The target is an LprI family lysozyme inhibitor from Pseudomonadota.

Target sequence: MKRLLWLLLMASSSSMALDCNNATTTLDMNECAAQEQQVVEARLNEVYRNVMKHLEGNEDHYPEVRAKLLEGQRAWIKFREADCEAQYILHQDGTMRNLVHIGCMQSHAEQRIKSLQAFIGSD

Starting nanobody, numbered sequentially along its chain: QVQLVESGGGLVQSGDSLRLSCTASGRGVRFLAMGWYRQAPGKRRELVADIFIGGSTNYADSVKGRFTISRDNTKDTVYLQMNSLKPEDTAVYYCNALASKRLRPYWGKGTQVTVSS

Backbone model:
Amino acid sequence: MKRLLWLLLMASSSSMALDCNNATTTLDMNECAAQEQQVVEARLNEVYRNVMKHLEGNEDHYPEVRAKLLEGQRAWIKFREADCEAQYILHQDGTMRNLVHIGCMQSHAEQRIKSLQAFIGSD
Amino acid sequence: QVQLVESGGGLVQSGDSLRLSCTASGRGVRFLAMGWYRQAPGKRRELVADIFIGGSTNYADSVKGRFTISRDNTKDTVYLQMNSLKPEDTAVYYCNALASKRLRPYWGKGTQVTVSS
């Protein structure tokens, strides 16, 4: 009984590890920006959920605090989008405009994380 | 903190050349891109040219063939060679740089270029 050897053509795609400290190509810069954006947005969402979960306790003021925090988060989303669009327009016609927009979105998210964490203390 | 310091502006005549330079200060800061914008009185600020750390360049149509952008990554310095200057090139020229960390943009205070006919 002959065993059929399937020759797996291992196309060695030499995917070099992405080094975002030394990126020089547009492809690597865009991938680095996308990866960092995903990380920061996921952390923002996690922090927001944790704060809202903390505010599900039995304290008398928590329902009102949650309502205002939700209102504040929705307003902050609109503020960030407008602020970062302004930065994009300020760099229009330039090749760095998309990276500037991503950086603006990330910077706002990092500041919002700190504001949200301060809500429940970080003792 | 990062500062951008422009030099090389001035008053010249139509057809003359100028070279602008801009040096970025900032310990441990890597700049993905550097470039030049300009703003004439009553007009919006517009791109002149930019250059990425890998050497890729972009120019406004109005300056192609007359202006050349280059950078020295070891000095964090961007240059703009401006040849065949026209009165329409009269503006404040602003250095612009994009830091790799947090993708933060920086602007210089600007240098005046005036081209008389």

All structures here, and all gains or losses in binding, are computed rather than measured.

Q: Round 1 changes the binder's arginine 30 to glutamine, aspartate 50 to serine and phenylalanine 52 to isoleucine. Arg30, in CDR1, hydrogen-bonds to the backbone of target Asn21 and Ala23. In CDR2, Asp50 hydrogen-bonds to target Thr95, while Phe52 rests against target Met29, Thr95, Met96 and Leu99. What is the predicted effect on binding?

A: Decline, and a steep one. The variant finds no reliable placement on the target, so the blame cannot be divided. The starting design stays.

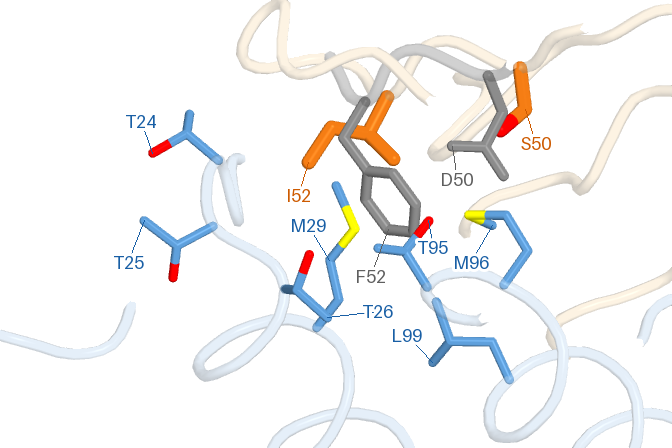
Phenylalanine 52 to isoleucine and aspartate 50 to serine near target Met29, Thr95 and Met96, with old side chains gray, new ones orange and target residues blue. In every panel, a dashed line is a polar contact in that particular model; only those that persist from model to model count as bonds in the text.

Q: Round 2 changes CDR3: arginine 102 to glycine, leucine 103 to tryptophan and proline 105 to serine. Arg102 forms a salt bridge with target Glu110, Leu103 touches target Leu99, Ile102 and Gly103, and Pro105 meets target His91 and Val100. Is this a predicted help, a hindrance or neither?

A: A help, and all three carry forward. The salt bridge goes, but Trp103 spreads across target Met29, Cys32, Ala33, Glu36, Leu99 and Gly103, and hydrogen-bonds to Glu36. Ser105 adds a hydrogen bond to target His91. The broad indole ring plausibly suits this largely nonpolar helical surface, though the mutations are judged together.

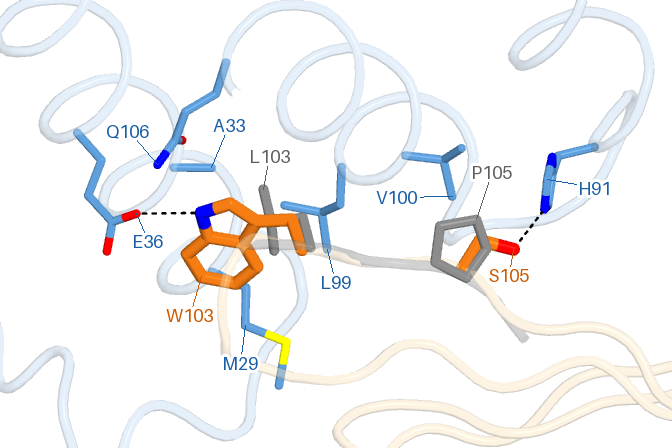
Leucine 103 to tryptophan and proline 105 to serine near target Met29, Glu36, His91 and Leu99.

Q: Round 3 changes aspartate 50 to leucine and, in CDR3, leucine 98 to methionine. Asp50 bonds to the backbone and side chain of target Thr95, and Leu98 lies against target Met96 and Leu99. Is binding expected to be weaker or stronger than in the best design so far?

A: Much weaker, most likely, and neither mutation is kept. No convincing complex emerges. Leucine cannot replace aspartate's hydrogen bonds, although the methionine may share responsibility.

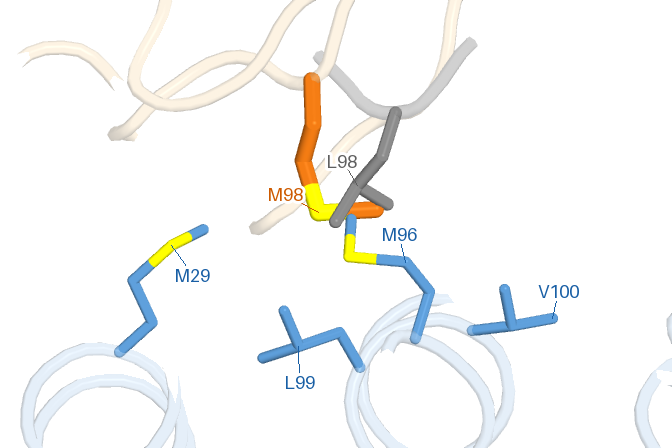
Leucine 98 to methionine near target Met96 and Leu99.

Q: Round 4 changes only aspartate 50 to asparagine, altering the partner of target Thr95. What verdict describes the computed consequence?

A: Decline, by a wide margin, so Asp50 stays. Asn50 merely grazes target Thr95 and Met96, and framework Tyr37 loses its hydrogen bond to the backbone of target His91. Since the two side chains are similar in shape, the site probably needs a carboxylate, whose oxygens can both accept hydrogen bonds.

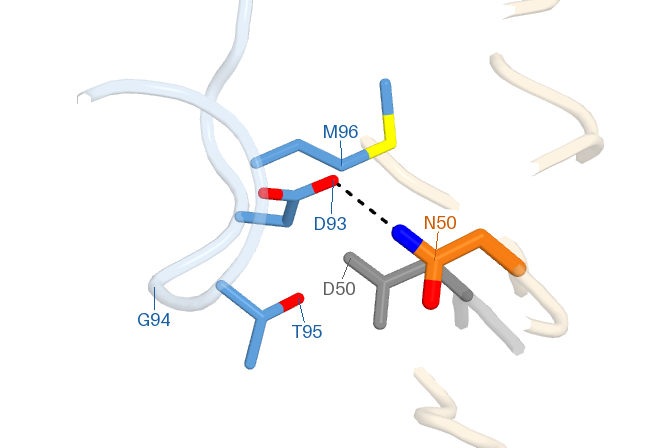
Aspartate 50 to asparagine near target Thr95 and Met96.

Q: Round 5 changes arginine 30 to lysine and phenylalanine 52 to alanine. Arg30 now bonds to the backbone of target Ala23, and Phe52 contacts target Thr26, Met29, Thr95 and Met96. What is the predicted verdict: help, hindrance or neither?

A: A help, and both join the best design so far. Lys30 only brushes target Asn21, and Ala52 skims target Thr24 and Thr26, while Asp50 gains close contact with target Thr95. Removing the ring may let CDR2 settle better, but the contacts do not fully explain the gain, and neither mutation can claim it alone.

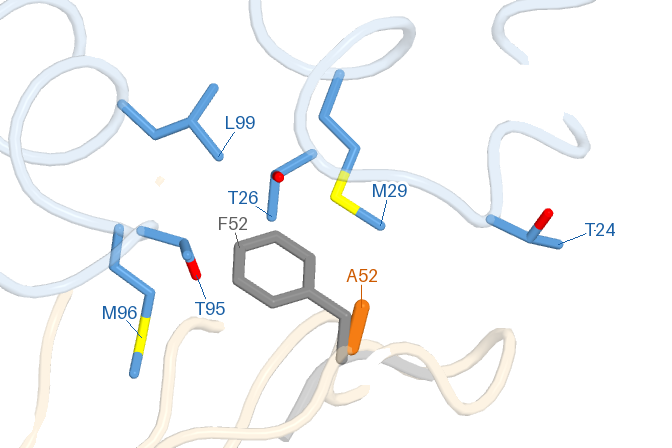
Phenylalanine 52 to alanine near target Thr24, Thr26, Met29 and Thr95.

Q: Round 6 changes asparagine 96 to valine at the start of CDR3, where Asn96 touches target Met96. Should the modelled binding weaken or strengthen?

A: Strengthen, most likely, and Val96 is kept. It touches the same methionine, while Ser105 loses contact with target Val100. The likely benefit is a better chemical match, since valine gives methionine a nonpolar neighbor without burying a polar amide.

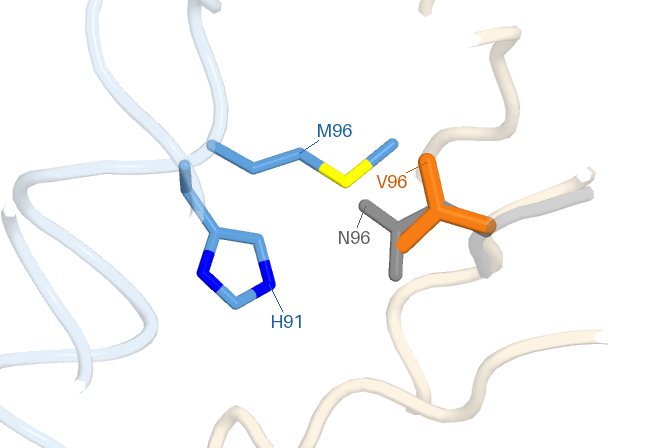
Asparagine 96 to valine near target His91 and Met96.

Q: Round 7 changes serine 105 to tyrosine. Ser105 sits against target His91 and hydrogen-bonds to it. What is predicted for binding?

A: Decline, a large one, so serine remains. Tyr105 reaches target His91, Met96 and Val100 but loses the hydrogen bond. Binder Tyr37 also lets go of target His91, and binder Asn58 loses its bond to the backbone of target Asp93. The bulky ring seems to gain its contacts by displacing more valuable ones.

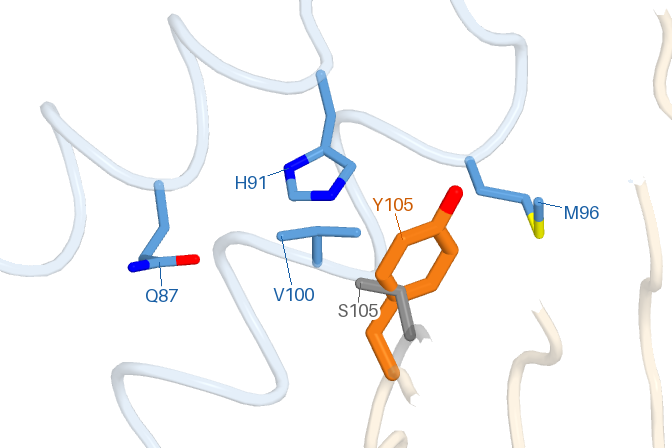
Serine 105 to tyrosine near target His91, Met96 and Val100.

Q: Round 8 changes glycine 54 to tyrosine in CDR2. Gly54 makes a backbone-to-backbone hydrogen bond with target Thr24. Does the prediction call this a help, a hindrance or neither?

A: A hindrance, and it is dropped. Tyr54 leans on target Thr24, but the backbone bond disappears, as do the contacts of binder Ile53 with Thr24 and binder Trp103 with target Met29. Glycine probably permits a close approach between the loops that a large side chain prevents.

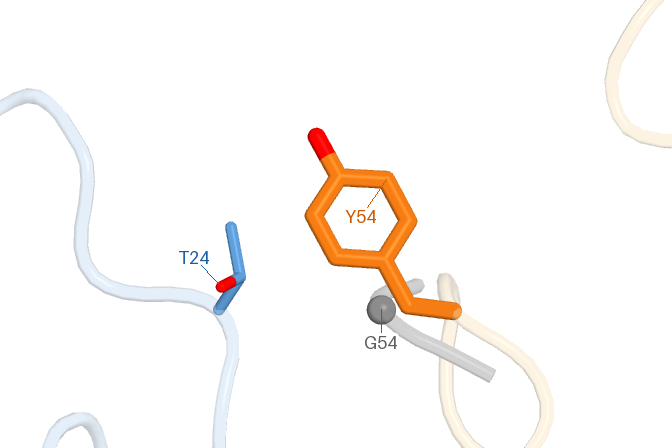
Glycine 54 to tyrosine beside target Thr24.

Q: Round 9 changes alanine 33 to lysine in CDR1, where Ala33 nestles against target Met96. Is weaker or stronger binding expected?

A: Far weaker, most likely, so alanine stays. The variant has no dependable binding position. A long, charged side chain presumably fits poorly where a methyl group meets methionine.

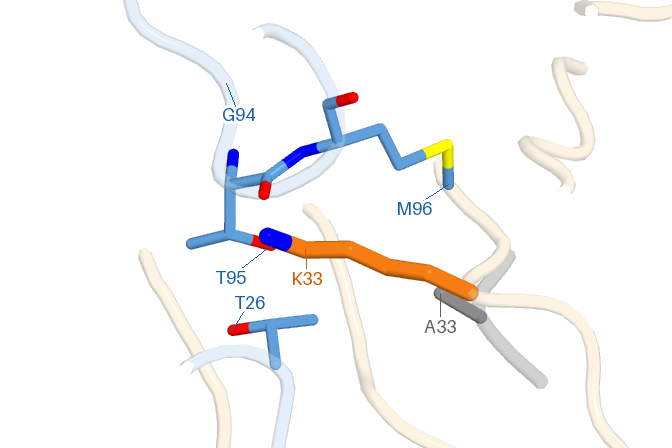
Alanine 33 to lysine, laid onto the earlier design's pose, near target Thr95 and Met96.

Q: Round 10 changes isoleucine 53 to serine and tryptophan 103 to glycine. Ile53, in CDR2, contacts target Thr24, and Trp103 covers the helical patch around target Met29, Glu36 and Leu99. What verdict sums up the predicted effect?

A: Decline, and a severe one, so both are discarded. Each new residue makes only glancing contact. Binder Tyr37 gains a bond to the backbone of target Gly94, but binder Asn58 loses its bond to target Asp93. Losing the indole's broad coverage is a likely cause, though the serine may contribute.

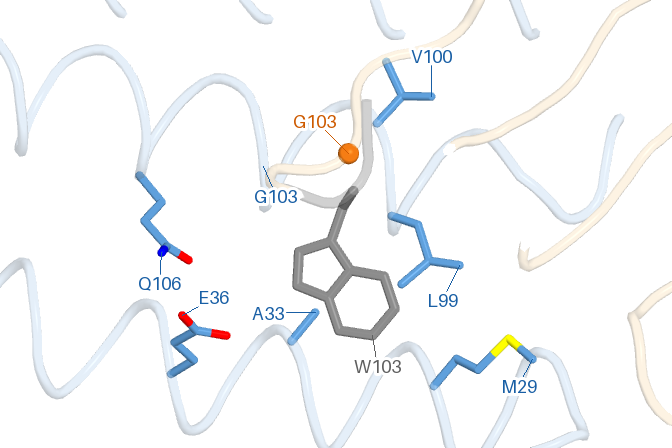
Tryptophan 103 to glycine near target Met29, Ala33, Glu36 and Leu99.

Q: Round 11 changes aspartate 50 to threonine, alanine 52 to histidine and valine 96 to tryptophan. Asp50 bonds to target Thr95, Ala52 lightly touches target Thr24, Thr25 and Thr26, and Val96 meets target Met96. Help, hindrance or neither, by the prediction?

A: A major hindrance, and none is kept. The binder cannot be placed with confidence. Losing the carboxylate could be enough, as round 4 suggests, and the two rings may add crowding.

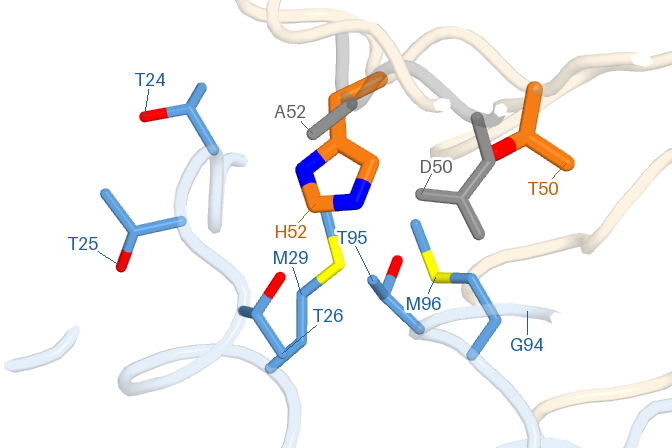
Alanine 52 to histidine and aspartate 50 to threonine near target Thr24, Thr26 and Thr95.

Q: Round 12 changes leucine 32 to glutamate and leucine 98 to isoleucine. Leu32, in CDR1, rests on target Met29, while Leu98 touches target Met96 and Leu99. Would predicted binding be weaker or stronger than in the best design so far?

A: Much weaker, most likely, so both leucines stay. Glu32 still meets target Met29, but Ile98 no longer reaches target Leu99, and binder Trp103 loses target Cys32. A charge beside methionine, a differently branched side chain at 98, or both may spoil the nonpolar fit.

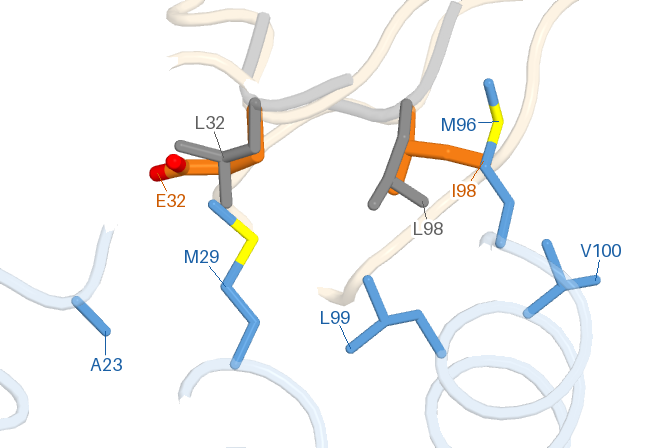
Leucine 98 to isoleucine and leucine 32 to glutamate near target Met29, Met96 and Leu99.

Q: Round 13 changes glycine 35 to tyrosine at the end of CDR1. Gly35 makes only faint contact with target Met96. What is the computed consequence?

A: Decline, a sharp one, and glycine is retained. No trustworthy complex forms. The space beside target Met96 is probably too tight for an aromatic ring.

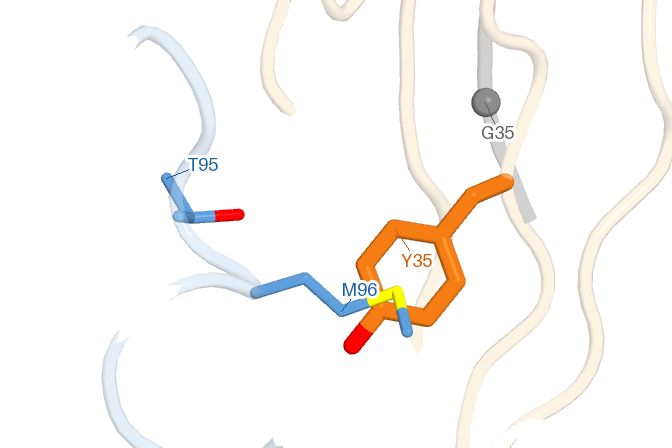
Glycine 35 to tyrosine near target Thr95 and Met96.

Q: Round 14 changes alanine 33 to arginine, again at the contact with target Met96. Is it predicted to help, hinder or do neither?

A: It hinders greatly and is set aside. Arg33 still touches target Met96, and binder Ala52 moves against target Thr24. However, binder Leu32 loses target Met29, and binder Tyr37 and Asp50 lose their bonds to the target's backbone. As with lysine, the long, charged side chain seems to leave too little room for a close fit.

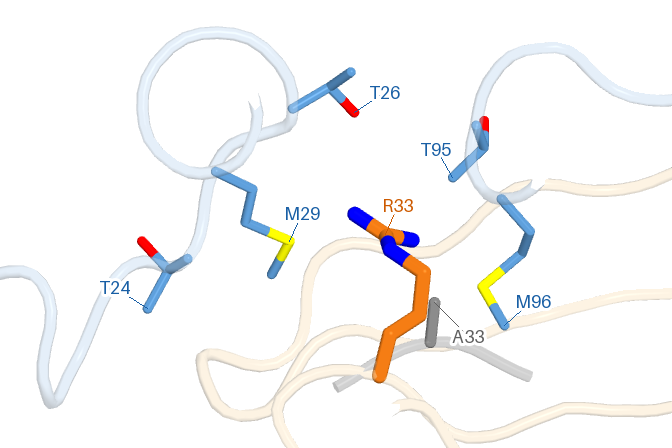
Alanine 33 to arginine near target Met29, Thr95 and Met96.

Q: Round 15 changes alanine 52 to lysine. Ala52 just grazes target Thr24, Thr25 and Thr26. Does the prediction favor weaker or stronger binding?

A: Weaker, most likely, so Ala52 stays. Lys52 lies against target Thr26 and hydrogen-bonds to it, and binder Tyr37 gains a bond to the backbone of target Gln92. These additions do not explain the decline. Partly burying a charge may cost more than they return.

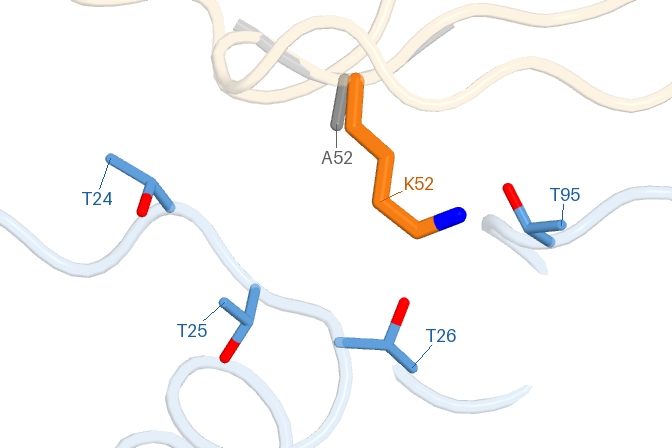
Alanine 52 to lysine near target Thr24, Thr25 and Thr26.

Q: Round 16 changes lysine 30 to serine. Lys30 has only a slight contact with target Asn21. Which verdict describes the expected effect?

A: None, or close to it, and the best design so far keeps lysine. Ser30 has no lasting contact with the target, suggesting that this peripheral position now contributes little.

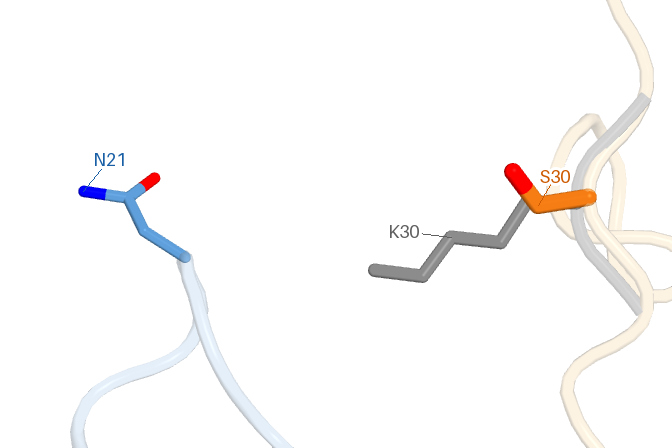
Lysine 30 to serine near target Asn21.

Q: Round 17 changes glycine 54 to arginine, asparagine 58 to aspartate and serine 105 to asparagine. Gly54 bonds to the backbone of target Thr24. Asn58, in CDR2, bonds to the backbone of target Asp93 and touches target Thr95, while Ser105 bonds to target His91. Is the predicted verdict help, hindrance or neither?

A: A large hindrance, and all three are dropped. The variant gives no credible bound arrangement. Three hydrogen-bonding positions change together, and Asp58 might be repelled by target Asp93, but no single cause can be identified.

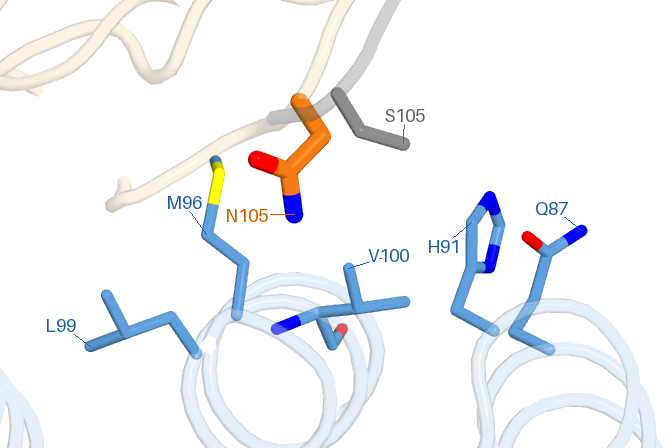
Serine 105 to asparagine near target His91, Met96 and Val100.

The best design overall comes from round 6 and carries Lys30, Ala52, Val96, Gly102, Trp103 and Ser105. Its modelled interface is confident, and it is predicted to bind far better than the starting design.

Final sequence: QVQLVESGGGLVQSGDSLRLSCTASGRGVKFLAMGWYRQAPGKRRELVADIAIGGSTNYADSVKGRFTISRDNTKDTVYLQMNSLKPEDTAVYYCVALASKGWRSYWGKGTQVTVSS

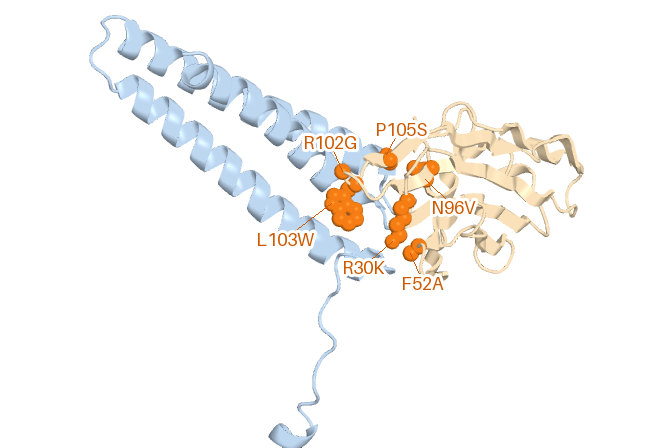
The whole final complex, with the target pale blue, the binder pale orange and side chains that differ from the start as orange spheres.

The predictions favor a close, nonpolar fit around target Met96, Leu99 and Met29, supplied by binder Leu32, Ala33, Val96 and Leu98. They also favor a broad aromatic side chain at binder position 103, where tryptophan spans the helices and bonds to target Glu36.

The preferred polar anchors are binder Asp50 for target Thr95, Asn58 for the backbone of target Asp93, Tyr37 and a small Ser105 for target His91, and Gly54 for the backbone of target Thr24. Framework Leu47 lies against target Asp93 and Gly94, and framework Trp107 against target Leu90 and His91, though neither is varied here. Binder position 30 accepts lysine or serine about equally.

The predictions argue against replacing the binder's Asp50, even with asparagine, against long, positively charged side chains at 33 or 52, and against bulky rings at 35, 54 or 105. At these positions, they favor a compact residue that preserves its neighbors' contacts over a larger one that adds its own.